# A nanobody against a KTSC domain-containing protein

The target is a KTSC domain-containing protein from unclassified Candidatus Omnitrophota.

Target sequence: MDMKPVRSRDLALVGYDVATSILEVVFRAGGVYRYQGVPESVYHELMAASSIGTFFQKNIKTQYSFTKVS

Starting nanobody, numbered sequentially along the chain: QVQLVESGGGSVQAGGSLRLSCAASGNTDSILVMGWFRQAPGKEREGVAALIVIFGDTYYADSVKGRFTVSLDNAKNTVYLQMNSLKPEDTALYYCAADTEKASVDPLRPENYNYWGQGTQVTVSA

Modelled complex:
């Protein structure tokens, strides 16, 4: 999936795969995580948010199951 | 390839406190979530508390909120359950669990864990 740099204290890169509904995040402190079942509308809201980090913490971090890629 | 060993169980009078420990070994870097479960005789295993390792977010069953605290010591790969204001209904075999495949949105369900300890007995007398 295409990974996009973001302006956030905690997040470095965000990517989304429409076919699988997987949101991938790379943290600046390290670690790559894939969030399952994230609707495309939620991805668009995340990328349009005034604070991407705050949106992630409130709406994604604990609302979807995730796996660790690395 | 993860091993979990609980300790700290015992007998205590109602109102007392106990601290359970769960030492993890093996491929501990793969652990995404750790949880505490309990099972009283004749009952199903129920979730008590859980912790998401990377974020430190904690979850508690309503019956233990305000009395129990789960915490993690990353340096020792050990999760703790501090149990205060214990009641006779807290009497159970307490299990440590870990999952290495997926951090579920519902971490108090035993189905969401692929590694389990042998359990440690907690007995609370009136």
């Amino acid at each position: 999936m295409d990974m996009k740099p973001v302006r956030s204290r905690d997040l470095a890169l965000v990517g989304y795969d429409v076919a699988t509904s997987i949101l991938e995040v790379v943290f600046r402190a390290g670690g790559v995580y894939r969030y399952q079942g994230v609707p495309e509308s939620v991805y668009h809201e995340l990328m349009a948010a005034s604070s991407i980090g705050t949106f992630f913490q409130k709406n994604i971090k604990t609302q979807y199951s995730f796996t660790k890629v690395s | 390839q993860v091993q979990l060993v609980e300790s700290g169980g015992g007998s205590v009078q109602a109102g007392g406190s106990l601290r359970l420990s769960c030492a993890a070994s093996g491929n501990t870097d793969s652990i995404l979530v750790m949880g505490w479960f309990r099972q009283a005789p004749g009952k199903e295993r129920e979730g008590v508390a859980a912790l998401i390792v990377i974020f430190g977010d904690t979850y508690y069953a309503d019956s233990v909120k305000g009395r129990f605290t789960v915490s993690l010591d990353n340096a020792k790969n050990t999760v703790y359950l501090q149990m205060n204001s214990l009641k006779p209904e807290d009497t159970a075999l307490y299990y440590c669990a870990a999952d290495t495949e997926k951090a579920s949105v519902d971490p108090l369900r035993p189905e969401n864990y692929n590694y389990w300890g042998q359990g440690t007995q907690v007995t609370v007398s009136a």

All structures and binding effects described here were predicted by computation, not measured.

## CDR3 and the target strand around F66

The first mutant combined Y to R at position 59, K to P at 102 and A to V at 103. Y59 had grazed target T62, K102 had rested on S65, and A103 had packed against F66, with a hydrogen bond between their backbones. Computed binding went down, and the starting nanobody remained the working design. No reliable pose emerged. Proline may have distorted the neighbouring backbone pairing, but its effect was not isolated.

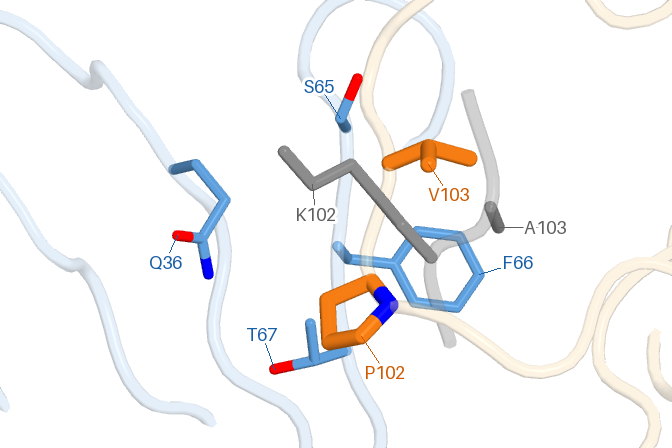
K to P at 102 and A to V at 103, overlaid on the earlier pose near target S65, F66 and T67, with old side chains gray, new ones orange and target residues blue. Here and below, any dashes link polar atoms that lie close in one sampled model; the discussion ignores those that don't recur across predictions.

S to N at position 104 replaced a serine that only brushed target S65. The modelled interface deteriorated, and the mutation was dropped. The binder's placement became uncertain, perhaps because the larger amide fitted poorly so close to the paired backbones.

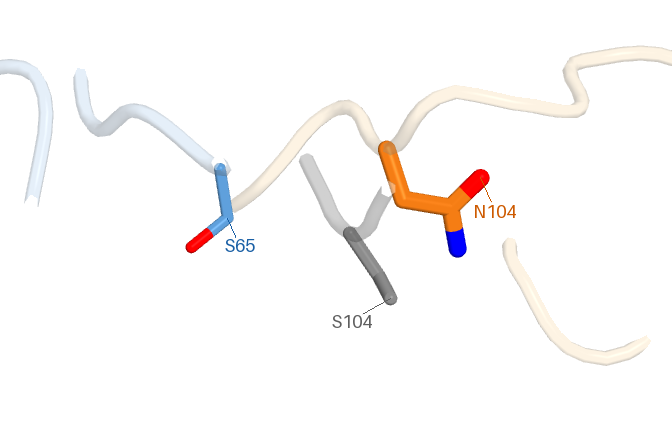
S to N at 104, beside target S65.

Next came M to Y at position 34, A to Y at 103 and D to K at 106. Of the old residues, only A103 had held a steady contact, at target F66. Computed binding went up sharply, and this mutant became the working design. Y103 kept the backbone hydrogen bond and packed on both T62 and F66, while Y34 and K106 made no lasting target contact. Elsewhere, binder I54 gained packing on F27, I52 loosened from F66, and V105 lost its backbone hydrogen bond to S65. The ring at 103 plausibly covered surface that alanine could not reach, though the gain belonged to the three mutations together.

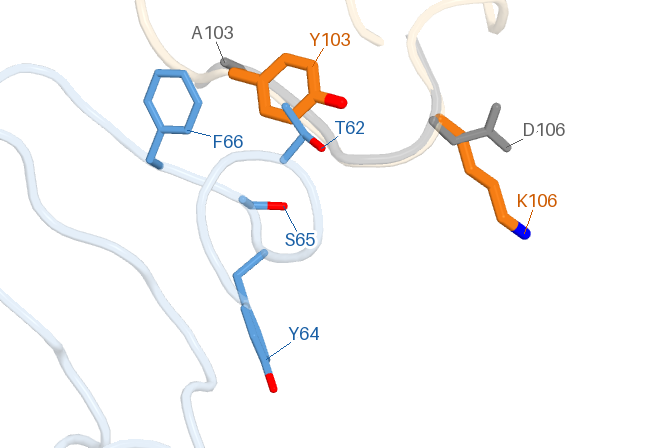
A to Y at 103 and D to K at 106, with target T62, Y64, S65 and F66.

## CDR2, the K61 loop and their surroundings

Another mutant carried D to W at position 57, Y to N at 59 and Y to M at 103. D57 had formed a salt bridge with target K61, Y59 had skimmed T62, and Y103 had lain against T62 and F66. The modelled interface deteriorated badly, so none was kept. There was no dependable pose, and losing either the charge pair or the ring at 103 could have contributed.

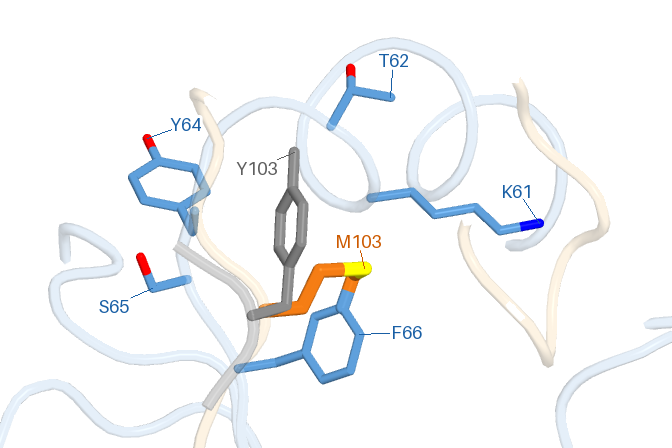
Y to M at 103, near target K61, T62 and F66.

L to M at position 32 was tried with I to D at 54 and F to I at 55. L32 had lightly touched target Y33, F66 and K68, I54 had packed on F27 and Y33, and F55 had sat against F27, K61 and F66. Computed binding fell steeply, and the set was discarded. No clear pose was found. A carboxylate and a smaller side chain probably suited this aromatic patch poorly.

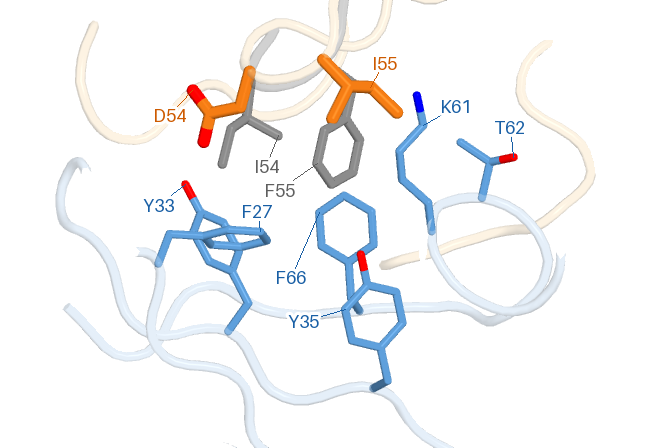
F to I at 55 and I to D at 54, overlaid on the earlier pose by target F27, Y33, K61 and F66.

D to Y at position 57, on its own, replaced the salt-bridge partner of target K61. Computed binding went far down, and aspartate stayed. The complex no longer had a well-defined arrangement. The likely reason was that a bulky, neutral ring could not replace a compact negative charge beside the lysine.

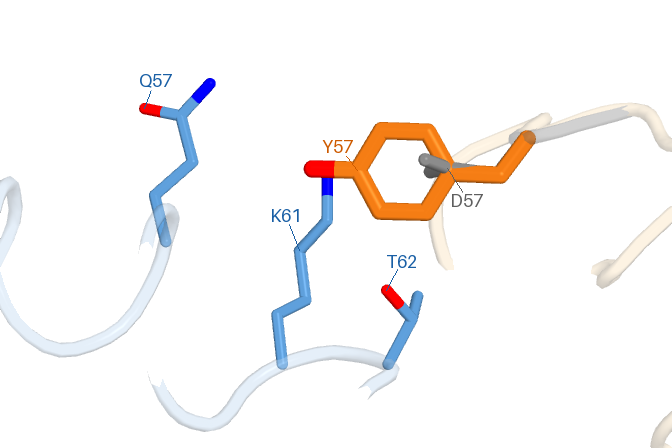
D to Y at 57, overlaid on the earlier pose near target K61 and T62.

N to E at position 112 changed a CDR3 residue with no steady target contact. The modelled interface deteriorated greatly, and the mutation was set aside. The pose became unreliable, which the contacts did not explain.

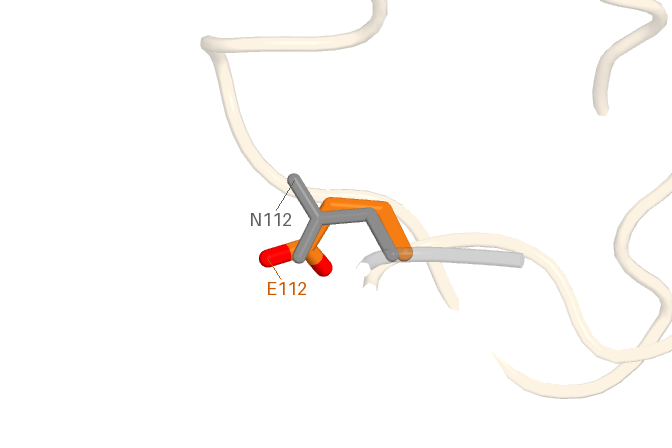
N to E at 112, with no target residue close enough to draw.

D to Q at position 57, Y to P at 59 and Y to R at 103 revisited the residues facing target K61, T62 and F66. Computed binding dropped heavily, leaving the working design as it was. No trustworthy pose resulted. Glutamine lacked the charge to pair with K61, but proline at 59 or the lost aromatic packing at 103 may also have mattered.

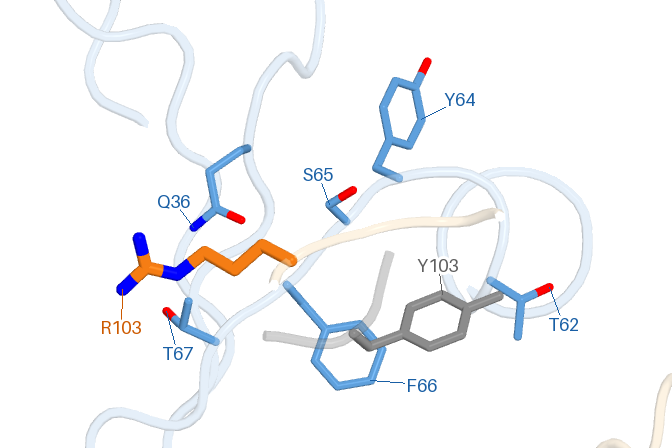
Y to R at 103, overlaid on the earlier pose near target T62, Y64, S65 and F66.

## CDR3 and CDR1 at the rim

L to W at position 108 enlarged a residue that had not consistently reached the target. The modelled interface deteriorated severely, and leucine was retained. The binder could not be placed with confidence. No lost contact accounted for this, although the large indole may have disturbed the shape of CDR3.

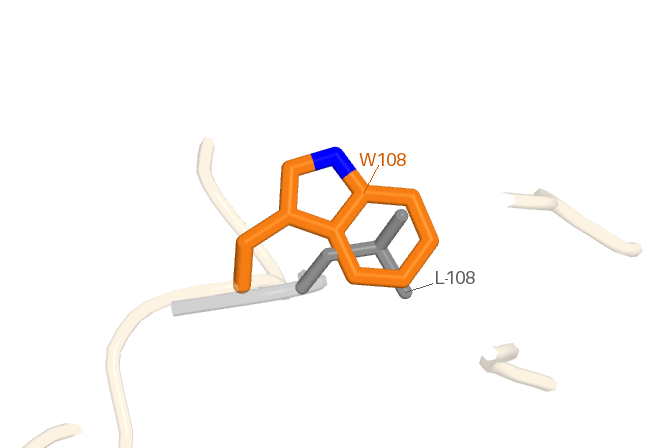
L to W at 108, with no target residue within drawing range.

With K to F at position 102, a ring replaced the lysine lying along target S65 and T67. Computed binding went down by a wide margin, and the mutant was rejected. Its pose was uncertain. A flexible chain with a charged tip probably suited these polar residues better than a rigid hydrocarbon ring.

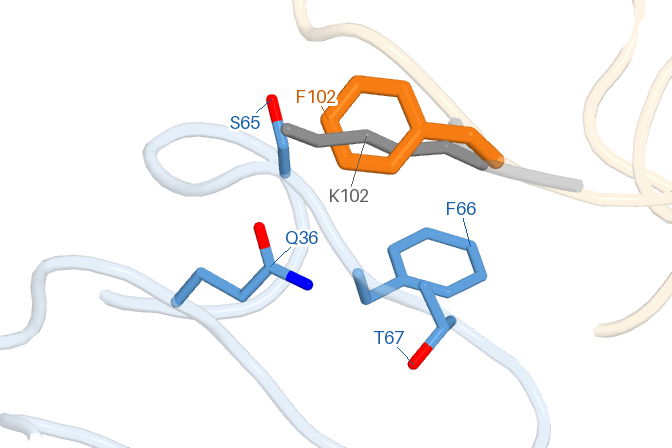
K to F at 102, near target Q36, S65 and T67.

L to Y at position 32 altered the residue that grazed target Y33, F66 and K68. A large deterioration of the modelled interface followed, so L32 remained. No convincing pose was obtained, suggesting that leucine's particular shape mattered despite its light contacts.

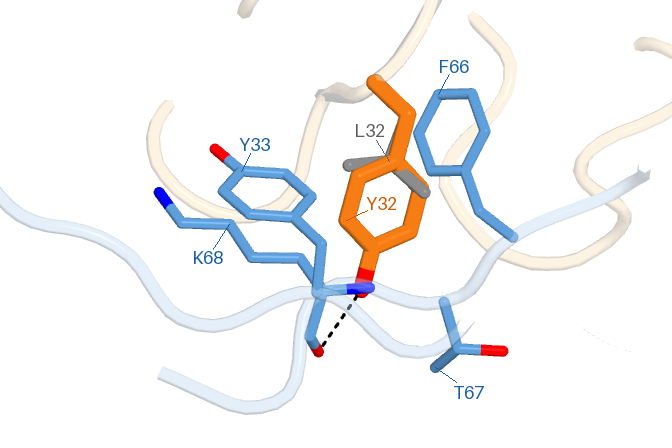
L to Y at 32, beside target Y33, F66 and K68.

## The aromatic patch of F27, Y33 and F66

The next mutant joined D to N at position 29, I to F at 54 and D to Y at 57. D29 had just reached target K68, I54 had rested on F27 and Y33, and D57 had paired with K61. Computed binding went down steeply, and all three were abandoned. The pose was unresolved. Tyrosine at 57 had already caused a large predicted loss alone, so little could be inferred about the other two.

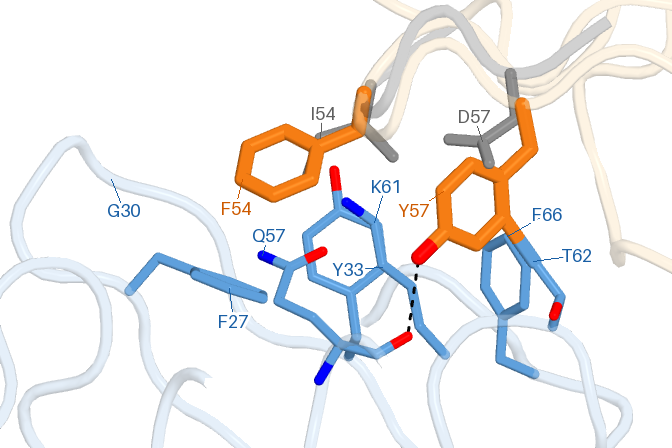
I to F at 54 and D to Y at 57, with target F27, Y33 and K61.

I to Q at position 54 put an amide where isoleucine had packed on target F27 and Y33. The modelled interface deteriorated markedly, and isoleucine stayed. Q54 still packed on Y33 and even hydrogen-bonded to it, but no longer packed on F27. The new bond apparently did not make up for losing a branched, nonpolar side chain against these rings.

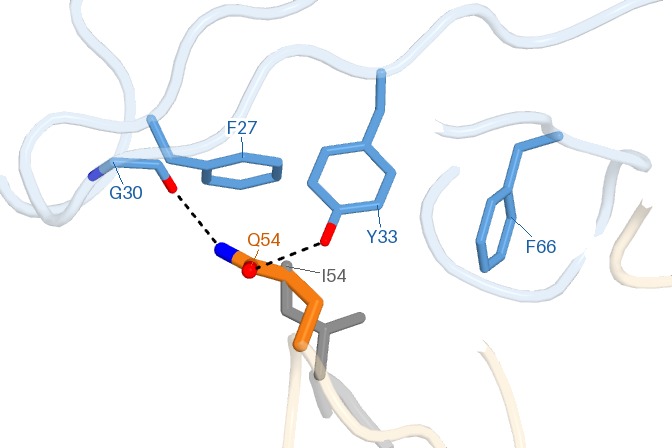
I to Q at 54, near target F27, Y33 and F66.

L to H at position 32 came with I to L at 52 and F to A at 55. L32 had brushed target Y33, F66 and K68, I52 had skimmed T62 and F66, and F55 had packed on F27, K61 and F66. Computed binding fell a long way, and the working design was unchanged. No firm pose emerged. Removing the ring at 55 probably left a gap, though the other mutations may have added to the loss.

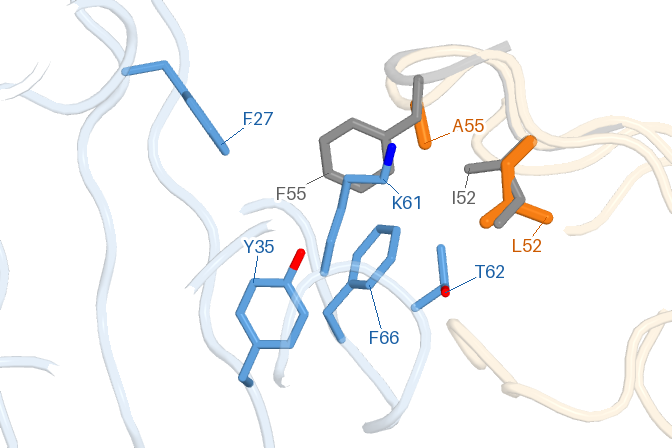
F to A at 55 and I to L at 52, overlaid on the earlier pose by target F27, K61, T62 and F66.

L to A at position 32, V to T at 33 and K to G at 102 were made together. Binder V33 had no regular target contact, whereas L32 had lain near target Y33, F66 and K68, and K102 on S65 and T67. The modelled interface deteriorated strongly, and none was carried forward. The placement was again uncertain. Trimming two side chains may have removed packing, and glycine may have loosened CDR3.

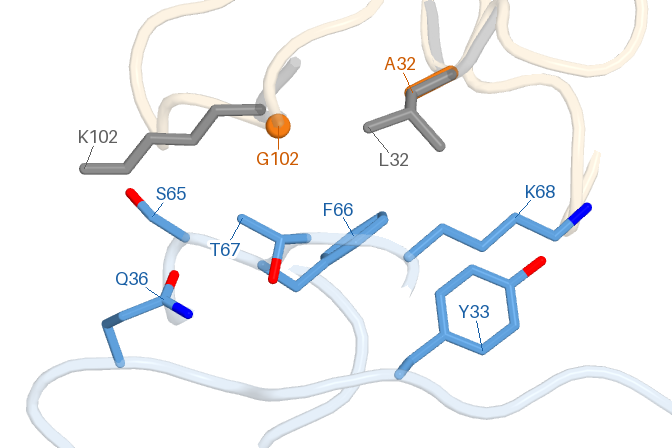
K to G at 102 and L to A at 32, overlaid on the earlier pose near target Y33, S65, T67 and K68.

## Loop positions behind the contact surface

D to N at position 99 neutralised a CDR3 residue that had no steady contact with the target. Computed binding went up, and the mutant became the working design. N99 made no lasting contact either, so any benefit was presumably indirect, perhaps through the loop's charge or internal hydrogen bonds.

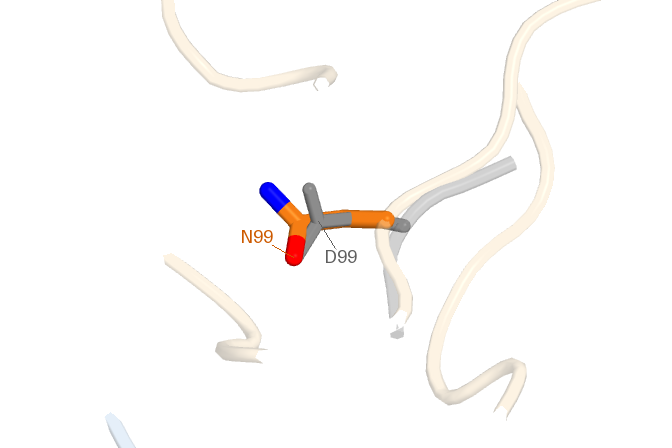
D to N at 99, with no target residue near enough to show.

V to P at position 53 changed a CDR2 residue that also lacked a stable target contact. The modelled interface improved, and proline joined the working design. P53 formed no steady contact of its own. Its ring may have stiffened the backbone that presents binder I54 and F55.

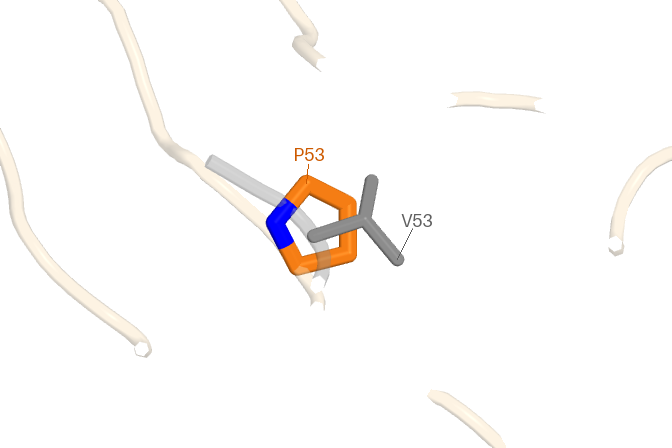
V to P at 53, with no target residue close enough to appear.

## The whole interface

That last mutant was the best overall. It carried Y34, P53, N99, Y103 and K106, and had a confidently modelled interface with computed binding far above the start.

Final sequence: QVQLVESGGGSVQAGGSLRLSCAASGNTDSILVYGWFRQAPGKEREGVAALIPIFGDTYYADSVKGRFTVSLDNAKNTVYLQMNSLKPEDTALYYCAANTEKYSVKPLRPENYNYWGQGTQVTVSA

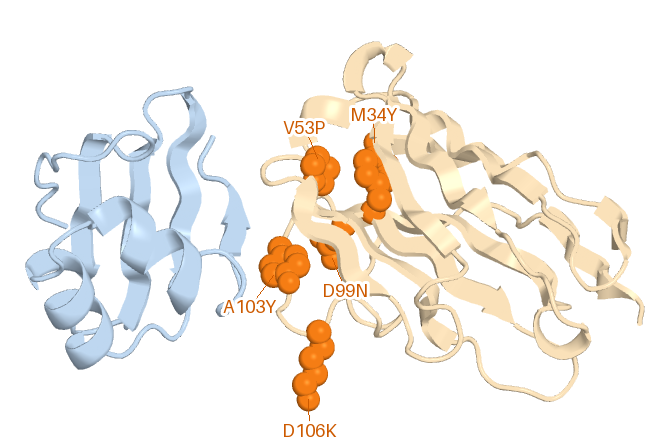
The final complex, with the target pale blue, the binder pale orange and the side chains that differ from the start as orange spheres.

The predictions favored a binder built around target F66, with L32, F55 and Y103 packed against it. Y103 also paired with its backbone and reached T62, although tyrosine there was never tested alone. The target's aromatic patch suited nonpolar side chains: a branched one at binder position 54 against Y33, and a ring at 55 against F27, K61 and F66. Target K61 called for a negative partner, supplied by D57. Along CDR3, the favored residues were lysine at 102 against T67 and a small serine at 104, with V105 resting on Y64.

The predictions disfavored a polar residue at 54, loss of the aspartate at 57, aromatic rings at 32 or 102, and asparagine at 104. Positions without steady target contacts also mattered: N99 and P53 raised computed binding, while W108 and E112 lowered it sharply.